# An antibody Fv against a helical face of chorismate mutase

The target was chorismate mutase from Methanomassiliicoccales, possibly a single domain of the protein. Its site was a helical surface where charged side chains surrounded a few hydrophobic ones.

Target sequence: MDLETLREEIRKKDSMIIELIAERTALAEEIAKVKIETNEPLRDLEVEKKVITRYIDEGVSKGLSADTMKTVASALITEAVESESRLMNEDSGNLPAIGNADRQHLADDDK

Starting Fv: VH: EVQLQQSGTVLARPGASVKMSCEASGYISSYDAIHWVKQRPGQGLEWIGAILPGNGYTSYIQKFKGKAKLTAVTSTTSVYMELSSLTNEDSAVYYCTLFDYTELGNYWGQGTLVTVSA VL: EIVLTQSPVTLSVTPGDSVSLSCRASRDVSDFVHWFQQTSHESPRLLIKYASTLESGIPSRFSGSGSGTDFTLSINSVETEDFGMYFCQQVLDYPRTFGGGTKLEIK

A model of the two together, with the target as the first chain:
């Protein structure tokens, strides 16, 4: 397989990864809606640690670096938190904004 | 709730091998690693290695590569550690431990005492 | 592999004293450090997870702090059941590693 063919395969993988990130983020938004309906906190730092730890352990078992997996998981959590915050502000126009800088914690559950 | 039950005390001669077990009662996920820890009398804790029972992936600290071998059966309820070429330095208590990432609980077996003597 | 250095090696105190135990990592491990207690001939017990989160059932006199490379376990008003060994462990990377331990003993 030549270099251009390998590069094409990577581009295909990148598209799949981007789609999965979008799907994961949409699920995080659905979870946030459920938490609002049940009056549960949106941010759960213990769950964020679960997600990061899972990425590290599963990634290392597949030959990936722990530092890289921690970074990837953290980025996915950040994307989910930002999307949930944007959604909350748009849907709850009469509620105080939650995207204040003091709320820098990642909001997440088992995603 | 998880409980870890380890096999009984082992008396062994130098140069022999021993195989000890760690059996989980209760559910463990394919993402929960079973870790093994050595403690010689009056000494600290040494991490030996870990196994993911779901896929058999293993990791060892360098000191124990070639000394310890971790295996699991297909049922994922039992994990084994084999120590080879035993010397007096291998006389210790060996623990298995699990950190349950779902509930963030931590569980330890009761320990297996290995005594190596002529 | 990530080296954890605990200090002091031994800490002699009277019940009622407040103490701090140190754990230093050879590289940034974020807050991926656990603290364990081991009292006479029993399996270790988790006290603090992820540097600062108290494990369920552990008395509130125990607390943890730190991130990056420097971590502290604090015991406010030591009780007689607290004497024993304390170990830190990094859980960021494989191989996992423990510190050498701190012995908390009665003066």

All structures and outcomes here were computed, and no experiment supported any statement about binding. Numbering is sequential along each chain, and Fv residues are marked heavy or light.

## The light-chain rim and CDR-H3

In step 1, light L92→I was predicted to bind worse than the starting Fv, which remained the parent sequence. The CDR-L3 leucine had rested against target K70. Branching nearer the backbone may have spoiled that fit, but the variant could not be placed reliably.

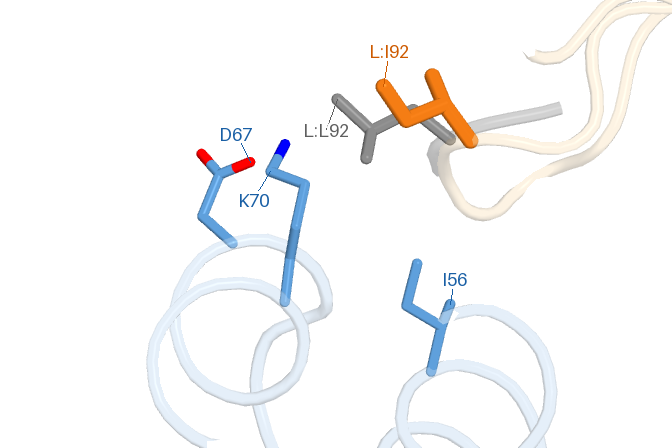
Light L92→I near target I56, D67 and K70, with the old side chain gray, the new one orange and target residues blue. Only one of the repeated predictions is pictured each time, with dashes for its possible hydrogen bonds; only those that persist from model to model count as bonds in the text.

Step 2, heavy T102→Y + light D31→L + light L92→F + light R96→S, ranked worse. It removed two salt bridges, light D31 to target K49 and light R96 to target D57, and left the binding geometry uncertain. Lost charge pairing was a plausible cause, although no edit was isolated.

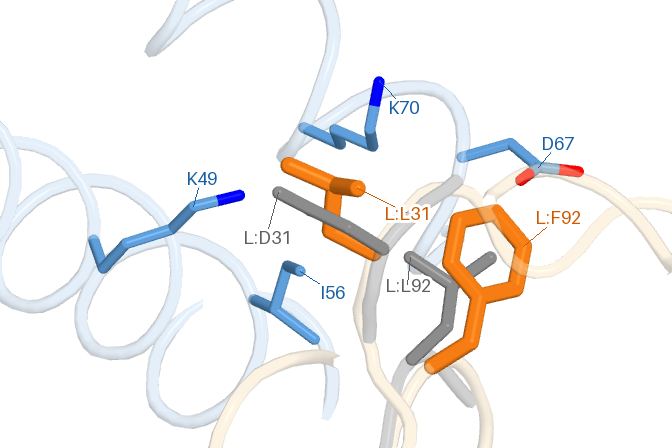
Light L92→F + light D31→L, overlaid on the earlier pose beside target K49, I56, D67 and K70.

With light R27→H in step 3, predicted affinity fell. The CDR-L1 arginine had formed a salt bridge with target D67, which a shorter, mostly neutral histidine would struggle to replace. No dependable pose emerged.

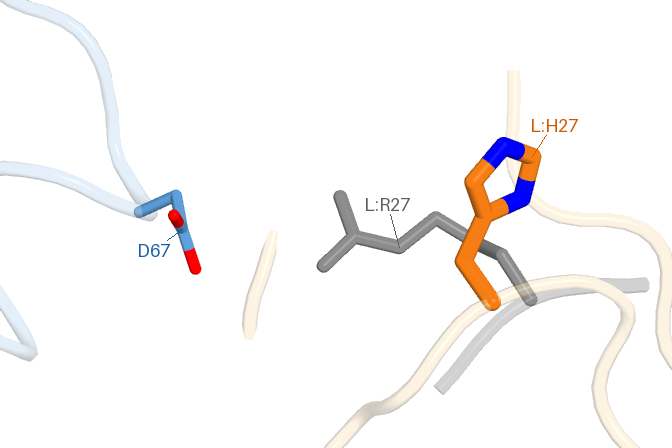
Light R27→H beside target D67.

Step 4, heavy T102→N + light R27→S + light D31→G + light Y94→F, was expected to give a weaker binder. It removed the charges paired with target D67 and K49, along with the hydroxyl of light Y94, a residue that had hydrogen-bonded to target D57. Any of these losses might have mattered, and the model was too uncertain to separate them.

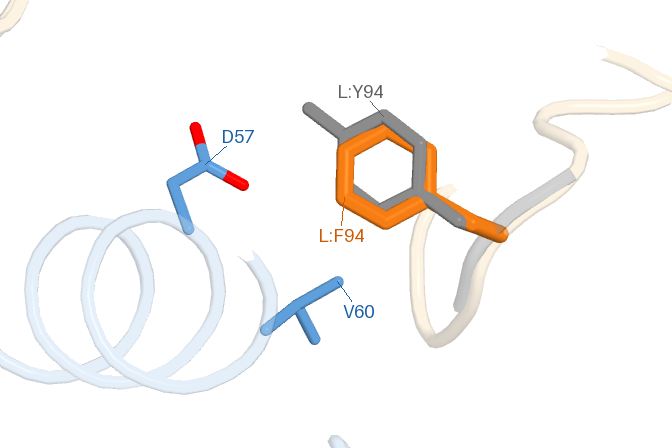
Light Y94→F, overlaid on the earlier pose with target D57 and V60.

In step 5, heavy L104→Y + light S30→H improved the modelled interface, and both edits entered the parent sequence. The contacts did not explain the gain. The CDR-H3 leucine had lain against target E46 and K50, whereas tyrosine only grazed K50; histidine met target K70 as serine had.

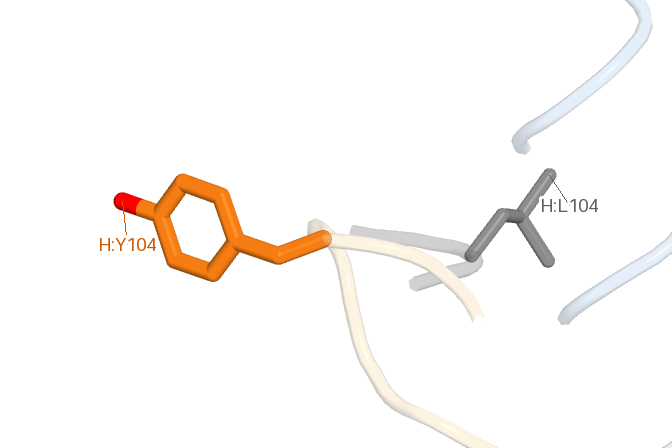
Heavy L104→Y, with the old binder overlaid on the new pose.

## Around target V60, S61 and K70

Step 6, heavy L52→F + heavy Y57→G + light Y94→I, ranked better and was carried forward. In CDR-H2, phenylalanine lay across target D57, E58 and S61, where leucine had made only glancing contact, while glycine gave up the old tyrosine's packing against target V60 and S61. Light I94 kept contact with target V60 but lost the hydrogen bond to target D57.

The pose also shifted. Heavy N55 gained a hydrogen bond to target E58 and heavy F99 reached target T53, while the light R27 salt bridge and the heavy T102 backbone bond to target K50 disappeared. Redistributing bulk may have seated the loops better, but the credit belonged to the set.

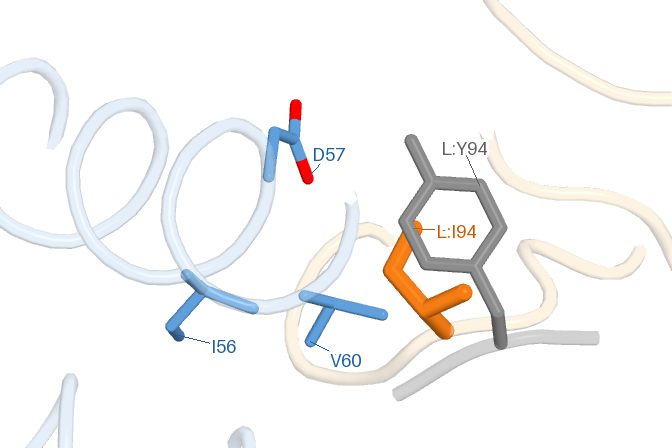
Light Y94→I with target I56, D57 and V60.

Predicted affinity fell sharply with light I94→E in step 7. Isoleucine had covered hydrophobic target V60; glutamate would bring a negative charge to that spot, close to target D57. This mismatch was the likely cause, though there was no trustworthy pose to confirm it.

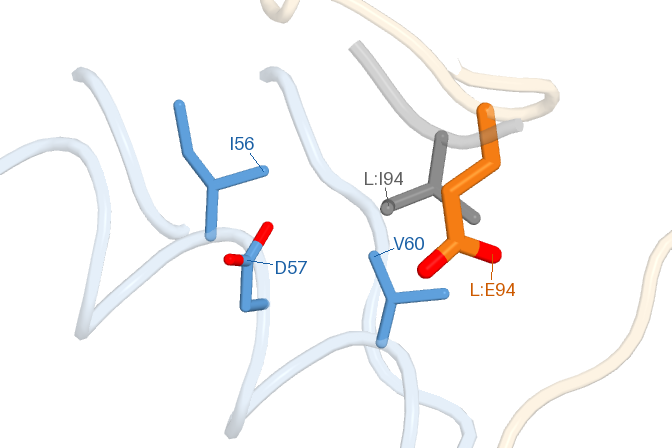
Light I94→E, overlaid on the earlier pose near target I56, D57 and V60.

Light H30→E, step 8, was predicted to bind better and joined the parent sequence. By then the histidine only brushed target K70, and glutamate made a salt bridge with it, which probably drove the gain. Light Y50 also acquired a hydrogen bond to the backbone of target K49.

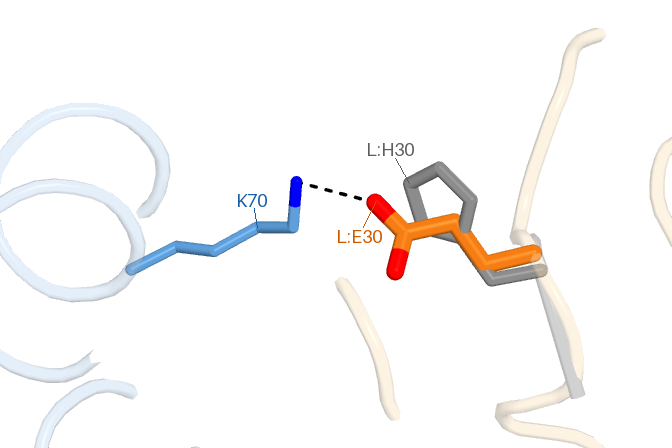
Light H30→E beside target K70.

## The helix from target E46 to D57

Step 9, heavy Y101→H + light Y50→S, ranked far worse. Heavy Y101 had covered target T53, R54 and D57, hydrogen-bonding to the last. Light Y50 had lain along target K49 and K50, bonding to target T53 and the K49 backbone. The smaller replacements probably could not span these surfaces, and the variant found no convincing placement.

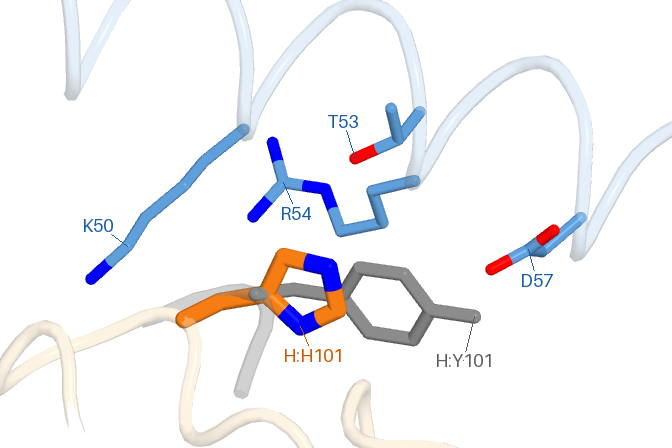
Heavy Y101→H among target K50, T53, R54 and D57.

In step 10, heavy N55→D + heavy Y101→D + light F32→W + light I94→T made the modelled interface deteriorate severely. The new aspartates replaced hydrogen-bond partners of target E58 and D57, inviting repulsion. The light edits altered side chains that had rested on target K49, I52 and V60. Without a reliable pose, the blame could not be divided.

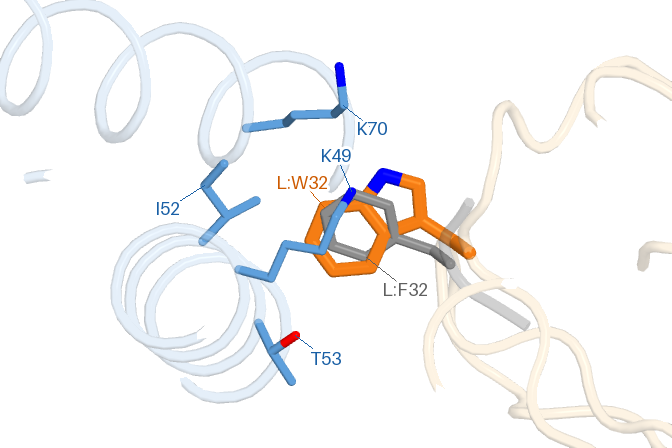
Light F32→W near target K49, I52, T53 and K70.

Step 11, heavy I28→T + heavy D32→Y + heavy A33→S + light T53→I, was expected to yield a stronger binder and became the parent sequence. Light I53 in CDR-L2 settled against target E46, which threonine had scarcely reached, and heavy Y104 gained a backbone hydrogen bond to target K50. In CDR-H1, heavy S33 just grazed target D57, and the other two positions made no lasting contact, so any effect of theirs was presumably indirect.

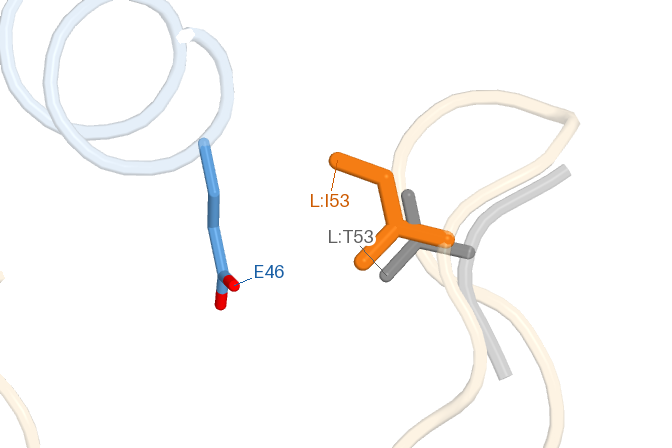
Light T53→I beside target E46.

## The aromatic contacts and their neighbours

Step 12, heavy F52→M + light D31→W + light Y50→V + light V91→T, was predicted to bind much worse. Of the phenylalanine's partners, methionine kept only target E58. Light W31 and V50 still touched target K49, but the former salt bridge and hydrogen bonds were gone, as was a salt bridge from heavy D100 to target K50. Light position 91 stayed marginal, and new heavy Y104 contacts apparently could not compensate.

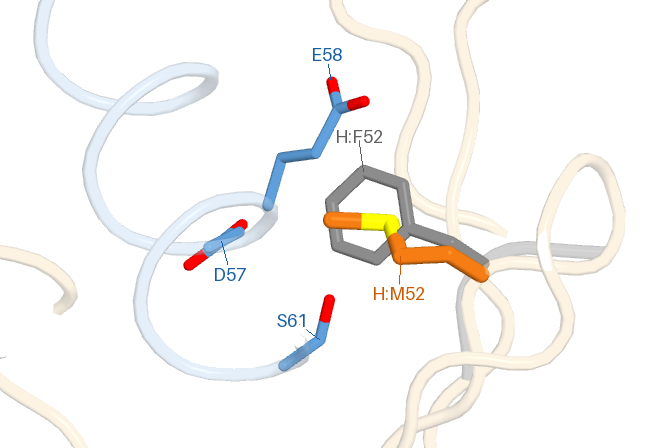
Heavy F52→M with target D57, E58 and S61.

Heavy F52→V + heavy G57→S + light E30→D lowered predicted affinity in step 13. Serine added a hydrogen bond to target S61, and aspartate preserved the salt bridge to target K70. Valine, however, reached only target E58, suggesting that the lost ring outweighed the additions.

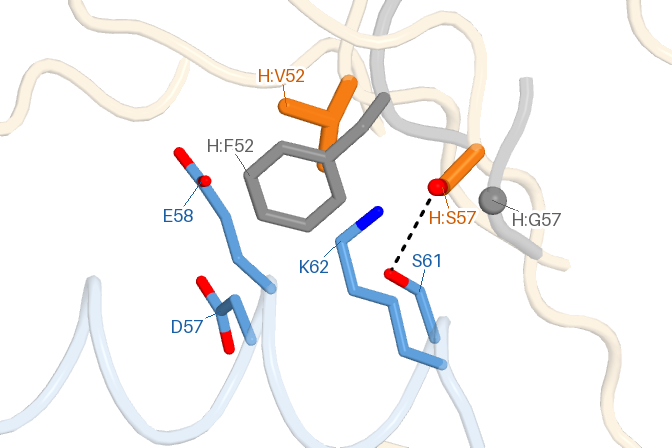
Heavy F52→V + heavy G57→S near target D57, E58, S61 and K62.

For step 14, heavy F52→H + heavy Y101→Q, the modelled interface deteriorated greatly. Histidine lost target S61, and glutamine retained only target R54. The heavy N55 bond to target E58 also vanished, along with the heavy D100 and Y104 links to target K50. The two original rings may together have held neighbouring residues in position.

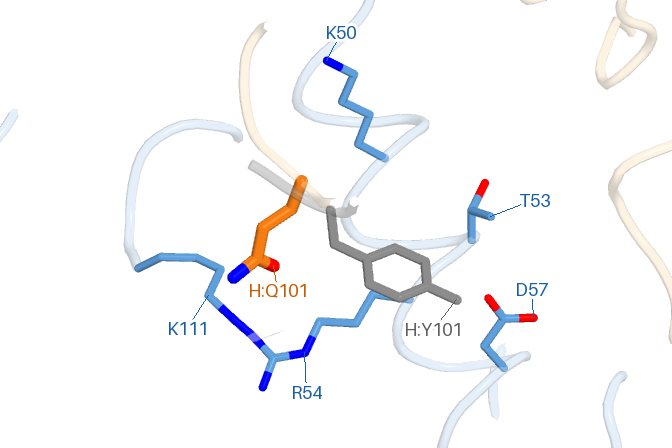
Heavy Y101→Q with target K50, T53, R54 and D57.

Step 15, heavy G57→A + light E30→Y + light V91→Y, ranked worse. Light Y30 leaned on target K70 and hydrogen-bonded to target D67, but gave up the salt bridge. The other edited residues remained on the fringe, and heavy N55 lost its bond to target E58. Either polar loss could have contributed.

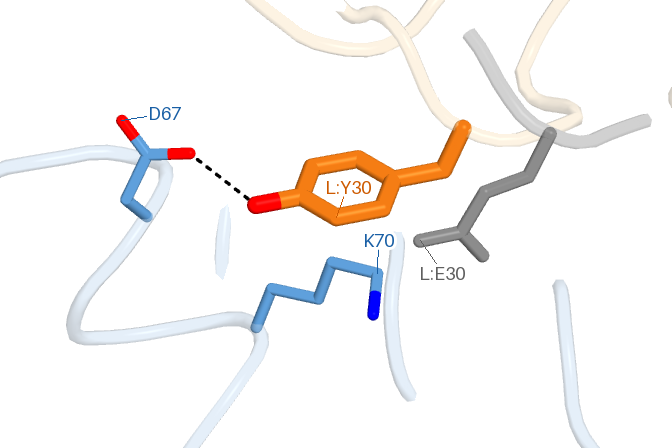
Light E30→Y beside target D67 and K70.

Light F32→Y left predicted affinity essentially unchanged in step 16 and was not kept. Both rings sat against target K49 and I52, so the hydroxyl seemed to be tolerated without adding anything.

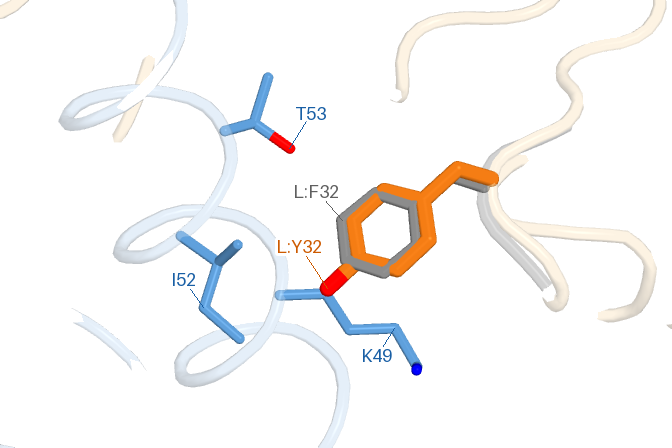
Light F32→Y near target K49, I52 and T53.

## The whole interface

The best design combined the edits of steps 5, 6, 8 and 11. It ranked far better than the start, and its interface was predicted with confidence.

Final Fv: VH: EVQLQQSGTVLARPGASVKMSCEASGYTSSYYSIHWVKQRPGQGLEWIGAIFPGNGGTSYIQKFKGKAKLTAVTSTTSVYMELSSLTNEDSAVYYCTLFDYTEYGNYWGQGTLVTVSA VL: EIVLTQSPVTLSVTPGDSVSLSCRASRDVEDFVHWFQQTSHESPRLLIKYASILESGIPSRFSGSGSGTDFTLSINSVETEDFGMYFCQQVLDIPRTFGGGTKLEIK

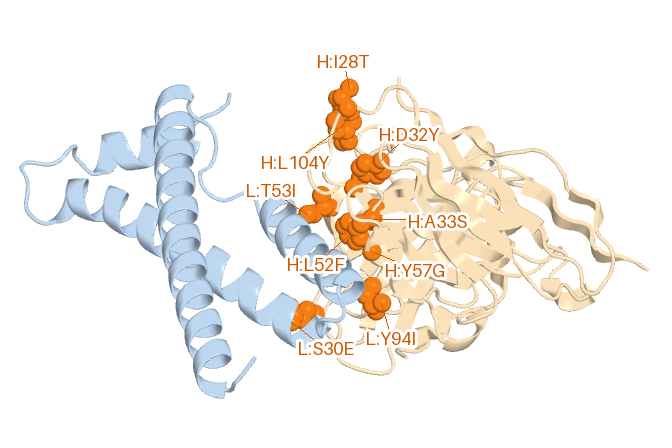
The final complex, with the target pale blue, the Fv pale orange and side chains that differ from the start as orange spheres.

The predictions favored aromatic side chains along the helix: heavy F52 over target D57, E58 and S61, heavy Y101 over target T53, R54 and D57, and light Y50 along target K49 and K50. They also favored phenylalanine or tyrosine at light 32, leucine at light 92, and isoleucine at light 94 against target V60. Glycine at heavy 57 and isoleucine at light 53 belonged to successful combinations.

Around these, the preferred models paired charges: light E30 with target K70, light D31 with target K49, heavy D100 with target K50, light K49 with target E46, and light R96 with target D57. The predictions disfavored acids facing target D57, E58 or V60, smaller or non-aromatic replacements for the central rings, and edits that removed salt-bridge partners. Many of these preferences rested on combined edits; the clearest single-edit support was for light E30, L92 and I94.